# Mutating a minibinder against a nuclear transport factor 2 family protein

The target was a nuclear transport factor 2 family protein from Alphaproteobacteria.

Target sequence: MRGFSGDLADRIAIRERIEAYNDAVFRKDAEDWAECWAQDAQWQVGDHAASGREAIRDLWVRLMAGFDAASMYVNHGALAIDGDHADSRCYMLEMLKGADGSERLVSGQYDDMLRRDTDGIWRFTARRYTVLQVR

Starting binder, the first template: MINLDDLSEEERKEELKKAKEILKENGPSKEVLAELFKKYGRSAWFYVFIYFDDPEIEEAILKYLRQ

Nothing was tested at the bench, so every structure and every effect on binding described here is a computed prediction.

## Design 1: L36I, I50F, E58R, L62F

The combination of L36I, I50F, E58R and L62F was strongly disfavored by the calculation. In the template, E58 on helix 4 hydrogen-bonded to target H48 and formed a salt bridge with target R62, which an arginine would probably repel. Binder I50 and L62 met target D47 and A65 respectively, while binder L36 had no stable contact. The variant could not be placed reliably, so repulsion remained only one possible cause.

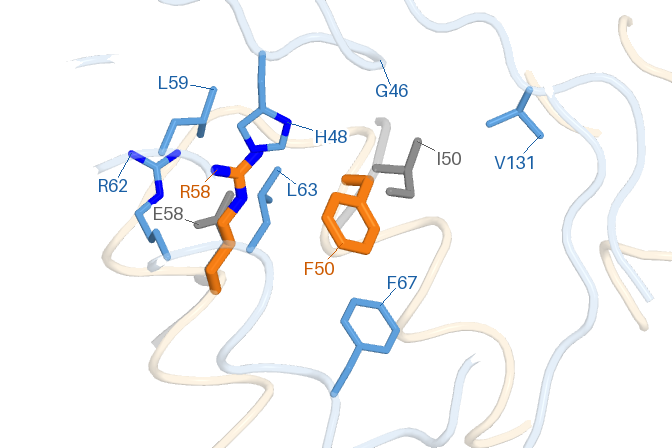
I50F and E58R superposed on the template's pose near target G46, H48 and R62, with old side chains gray, new ones orange and target residues blue. The close-ups each come from a single predicted structure, whose polar contacts are dashed; only those that persist from model to model count as bonds in the text.

## Design 2: D53T, E58V

D53T with E58V was disfavored. Binder D53, in the loop before helix 4, had rested against target D47 and H48 and, like binder E58, paired with target R62. Removing both acids may have left that arginine without a partner, though the new contacts were uncertain.

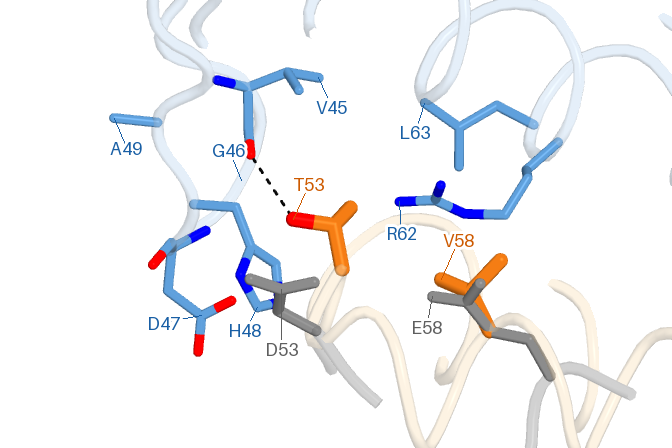
D53T and E58V beside target D47, H48 and R62.

## Design 3: Y47F, I50T

Y47F and I50T, both on helix 3, were heavily disfavored. Binder Y47 had leaned on target V134, and binder I50 had shared a main-chain hydrogen bond with target D47. Phenylalanine keeps the ring and threonine could make the same backbone bond, so the old contacts did not explain so large a loss, and no dependable new pose emerged.

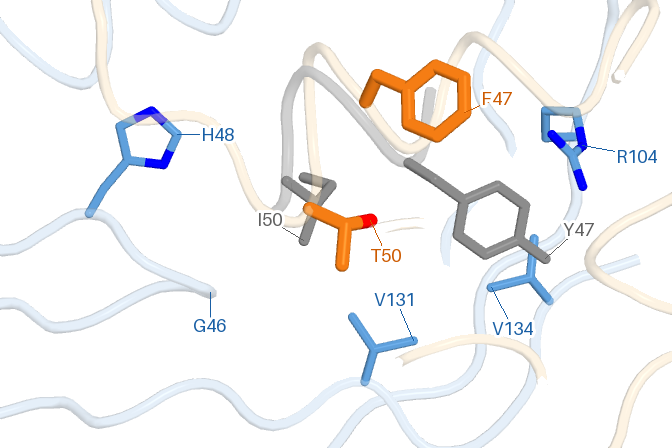
I50T and Y47F overlaid on the template's pose, with target G46, H48 and V134.

## Design 4: Y47W, I50N, Y51F, D53S

Taken together, Y47W, I50N, Y51F and D53S were strongly disfavored. They enlarged the ring facing target V134, made binder position 50 polar and removed an acid near target R62. Binder Y51 had only grazed target D47 and V131. Without a trustworthy model of the complex, these effects could not be separated.

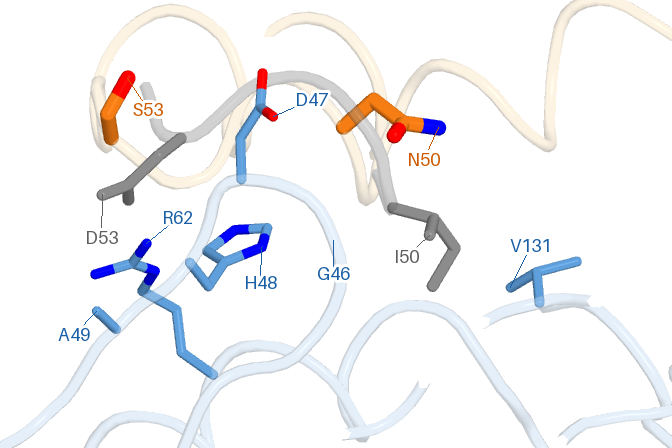
I50N and D53S on the template's pose, near target D47, H48 and R62.

## Design 5: E58Q, R66N

Given E58Q and R66N, the calculation disfavored the result. Glutamine can still hydrogen-bond but lacks the charge that paired with target R62. Asparagine may be too short to reach the backbone of target A65, as binder R66 had. Either could have mattered, and the variant's placement was unresolved.

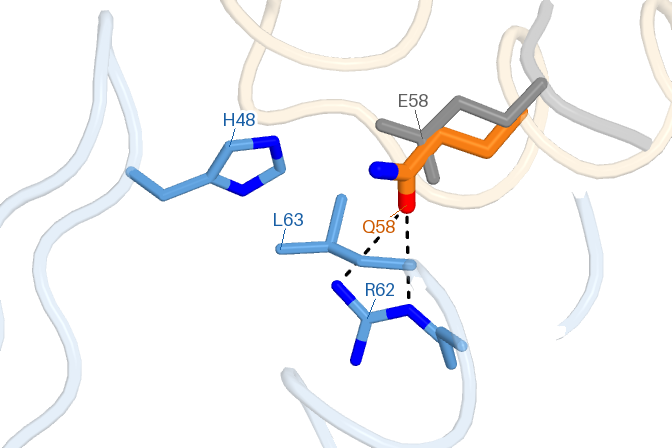
E58Q with target H48, R62 and L63.

## Design 6: F52L, L62Y

The pair F52L and L62Y was disfavored by a wide margin. Binder F52, in the loop, had merely brushed target D47 and H48, whereas binder L62 sat against target A65. A tyrosine might crowd that target helix, or losing the phenylalanine might disturb the binder's own fold. No reliable pose was available to distinguish these ideas.

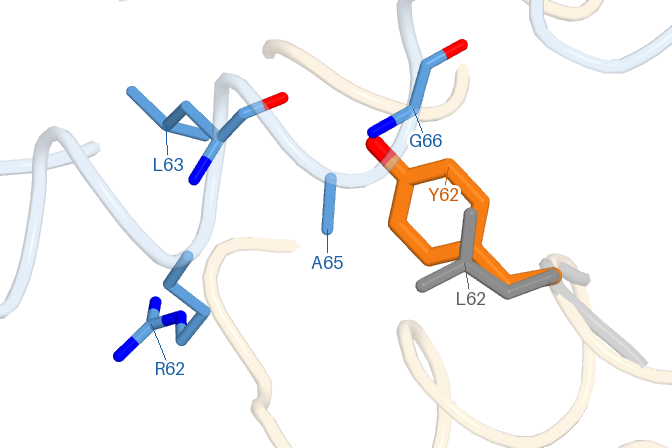
L62Y superposed on the template's pose beside target R62, A65 and G66.

## Design 7: D5L, D53N

D5L plus D53N came out disfavored. Each removed an acid from a salt bridge: binder D5, in the N-terminal loop, had paired with target R104, and binder D53 with target R62. The new arrangement was poorly defined, and the result did not show that both bridges were needed.

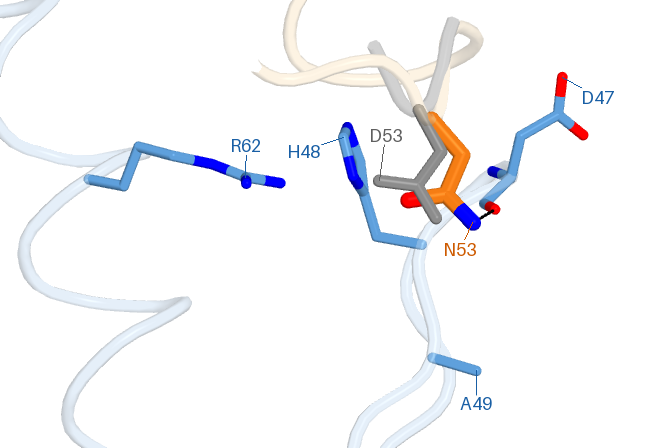
D53N next to target D47, H48 and R62.

## Design 8: Y47I, F52E

Introducing Y47I and F52E gave a strongly disfavored design with no settled position on the target. Isoleucine removed the ring that had covered target V134. Glutamate put a negative charge near target D47, where repulsion was plausible but unproven.

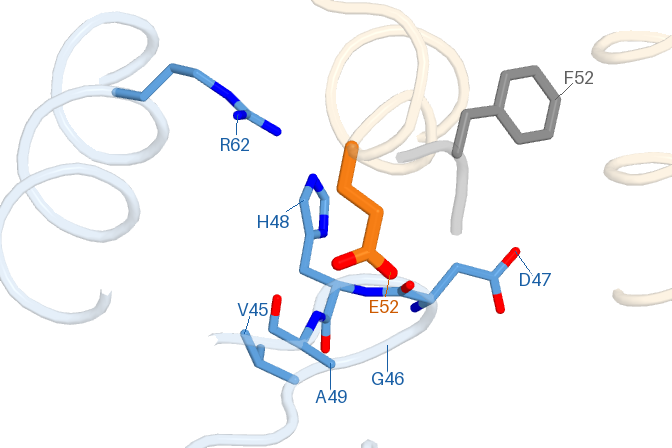
F52E overlaid on the template's pose, with target G46, D47 and H48.

## Design 9: D5L, I50M, D53E, E58F

The set D5L, I50M, D53E and E58F was sharply disfavored. Although binder position 53 stayed acidic, positions 5 and 58 now offered hydrophobic groups where acids had paired with target R104 and R62. Methionine also replaced a branched side chain near target D47. The lost charges may have contributed, but the predicted complex was too uncertain to tell.

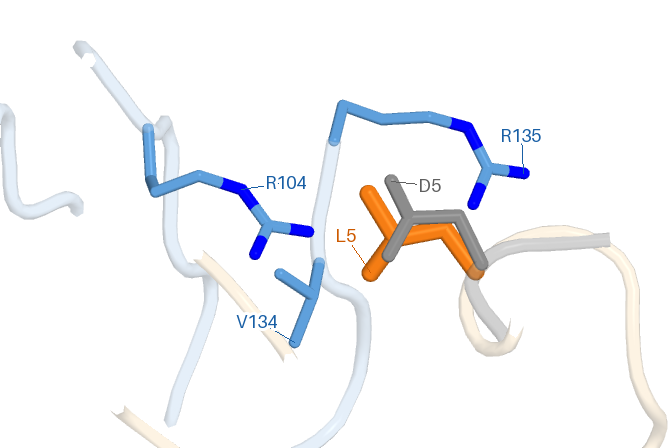
D5L on the template's pose, near target R104, V134 and R135.

## Design 10: F49Y, I50Q, L65M, R66I

With F49Y, I50Q, L65M and R66I, the design was strongly disfavored and could not be positioned with confidence. Binder F49 had lain against target L63 and G66, and binder L65 against target D100. Polar groups at binder positions 49 and 50 may have been costly to bury, and isoleucine has no side-chain donor to replace the arginine's hydrogen bond to target A65.

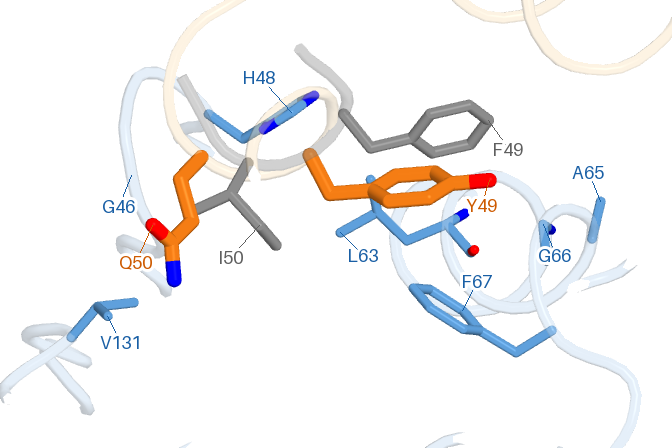
F49Y and I50Q superposed on the template's pose among target G46, L63, G66 and F67.

## Design 11: D5E, D53S

D5E and D53S were disfavored by the calculation. Glutamate kept the charge facing target R104 but lengthened its reach, while serine offered less surface to target D47 and H48 and no charge to target R62. With the new contacts undetermined, the cause stayed open.

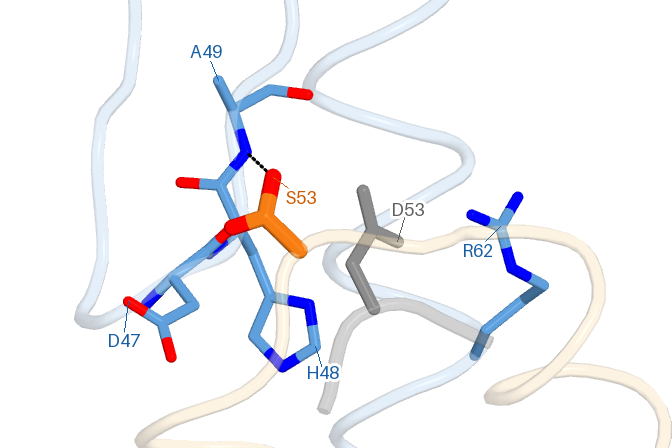
D53S alongside target D47, H48 and R62.

## Design 12: I50Y, F52Q, D53Q, E58W

I50Y, F52Q, D53Q and E58W proved heavily disfavored. All four original residues had been near target D47 or H48, and the two acids had also paired with target R62. Two large rings may have overfilled this region, although no convincing pose supported that reading.

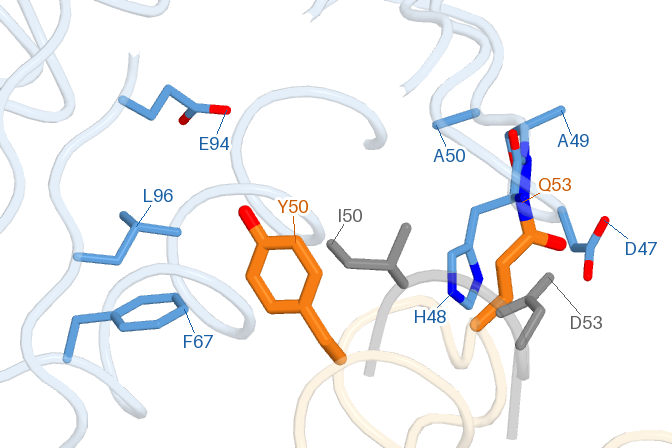
D53Q and I50Y with target D47, H48, F67 and L96.

## Design 13: W45Q, I50Y, Y51R, L65N

Combining W45Q, I50Y, Y51R and L65N was strongly disfavored, leaving the starting binder as the template. Its W45, on helix 3, lay across target G66, F67, G98 and D100 and hydrogen-bonded to the last of these. Glutamine probably could not replace that broad surface. However, the other mutations altered side chains near target D47 and D100, and the variant's orientation was unclear.

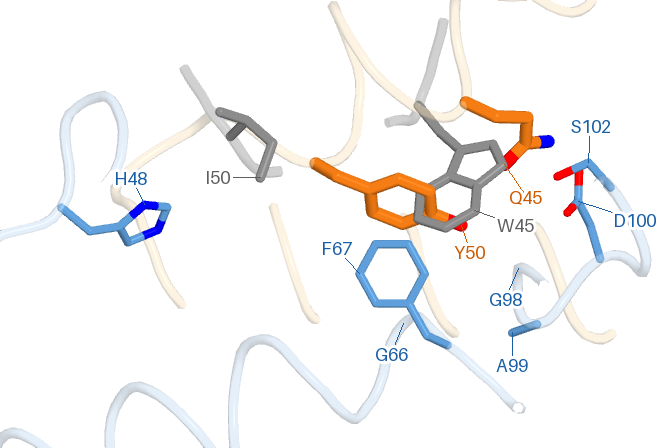
W45Q and I50Y overlaid on the template's pose, with target H48, F67 and D100.

## Design 14: I50L, D53P

I50L with D53P was strongly favored by the calculation, and this design became the template. Binder L50 kept the main-chain hydrogen bond to target D47 and added packing against target V45 and G46. Leucine branches farther from the backbone than isoleucine, which may have suited this surface. Binder P53 still rested on target D47 and H48 and perhaps stiffened the loop, although the salt bridge from this position to target R62 was gone.

Elsewhere, binder Y51 settled against target D47, while binder R42 lost its salt bridge to target D100 and binder S43 its backbone hydrogen bond to target R104. Neither mutation was tried alone, so the gain belonged to the pair.

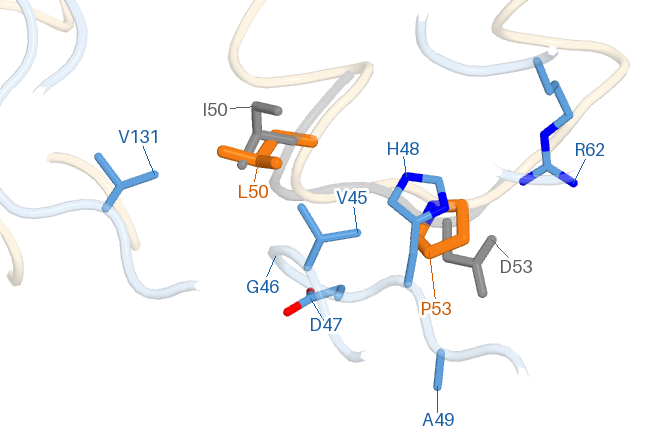
I50L and D53P with target V45, G46, D47, H48 and R62.

## Design 15: S43G, F49L, P55K, L62V

Added to the new template, S43G, F49L, P55K and L62V were favored, and all four were carried forward. Binder G43 regained the backbone hydrogen bond to target R104, which the serine had been scarcely touching. Binder L49 retained the phenylalanine's backbone bond to target H48 and added hydrophobic contact with target L63 and F67. The smaller V62 of the binder reached target G66 as well as A65. Binder K55 lay against target R62, as the proline had, but brought like charges together.

Binder D5 also gained contact with target V134, and binder R42 recovered its bridge to target D100. Binder W45 left target G66 and D100 and hydrogen-bonded to target S102. The new contacts presumably outweighed the costs, but no single mutation could be credited.

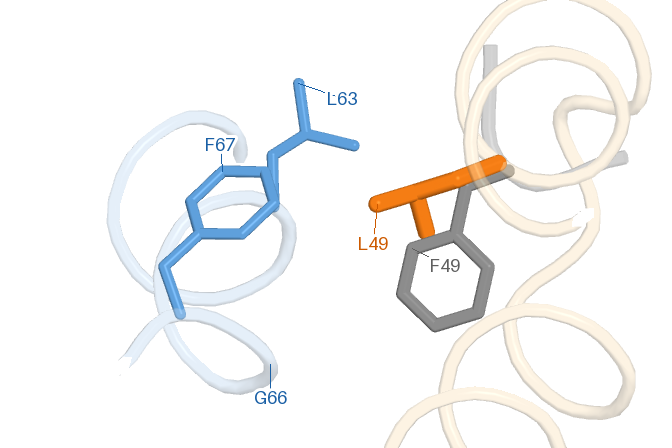
F49L beside target L63, G66 and F67.

## Design 16: W45H, P53Y, L65Y, R66L

W45H, P53Y, L65Y and R66L were strongly disfavored relative to the updated template, and none was kept. Histidine shrank the ring that had contacted target F67 and R104, and tyrosine replaced the rigid proline beside target D47 and H48. Binder L65 had touched target G66 and D100, while binder R66 had hydrogen-bonded to target A65 and lain along target A99. Any of these changes could have hurt, and the variant had no well-defined pose.

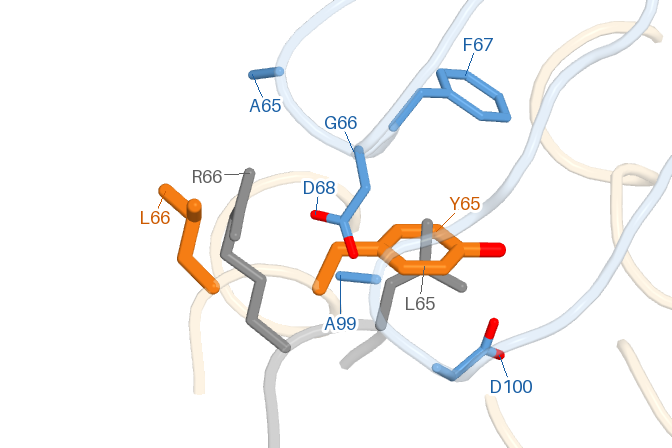
L65Y and R66L near target A65, G66, A99 and D100.

## What the predictions favor

Design 15 was the best overall, carrying S43G, F49L, I50L, D53P, P55K and L62V. It was strongly favored over the starting binder, and its interface was predicted with confidence.

Final sequence: MINLDDLSEEERKEELKKAKEILKENGPSKEVLAELFKKYGRGAWFYVLLYFPDKEIEEAIVKYLRQ

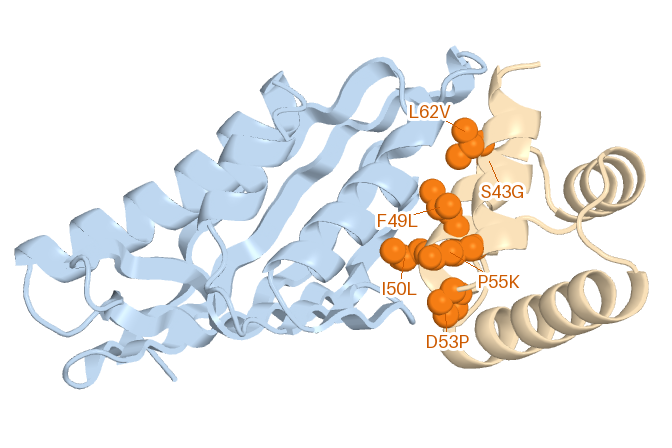
The final complex, with the target pale blue, the binder pale orange and side chains that differ from the start as orange spheres.

Helix 3 carried most of the modelled interface. The favored designs had aromatic residues at binder W45 (finally against target F67 and R104), F46 (against target L96, V106, V131 and V134), Y47 (against target V134) and Y51 (against target G46 and D47). The best had leucines at binder positions 49 and 50, combining hydrophobic packing with backbone hydrogen bonds to target H48 and D47. It also had glycine at 43, proline at 53 and aliphatic side chains at 62 and 65.

Around this core, the predictions favored complementary charges: binder D5 opposite target R104, binder R42 opposite target D100, and binder E58 opposite target R62. Binder R66 supplied a long donor for the backbone of target A65. An acid at binder position 53 was dispensable when proline came with L50.

The calculation disfavored every design that replaced binder W45, Y47, F52, E58 or R66, put an aromatic residue at position 62, or put an aromatic, polar or methionine side chain at position 50. Those mutations always came with others, so they are patterns to avoid rather than individually established penalties.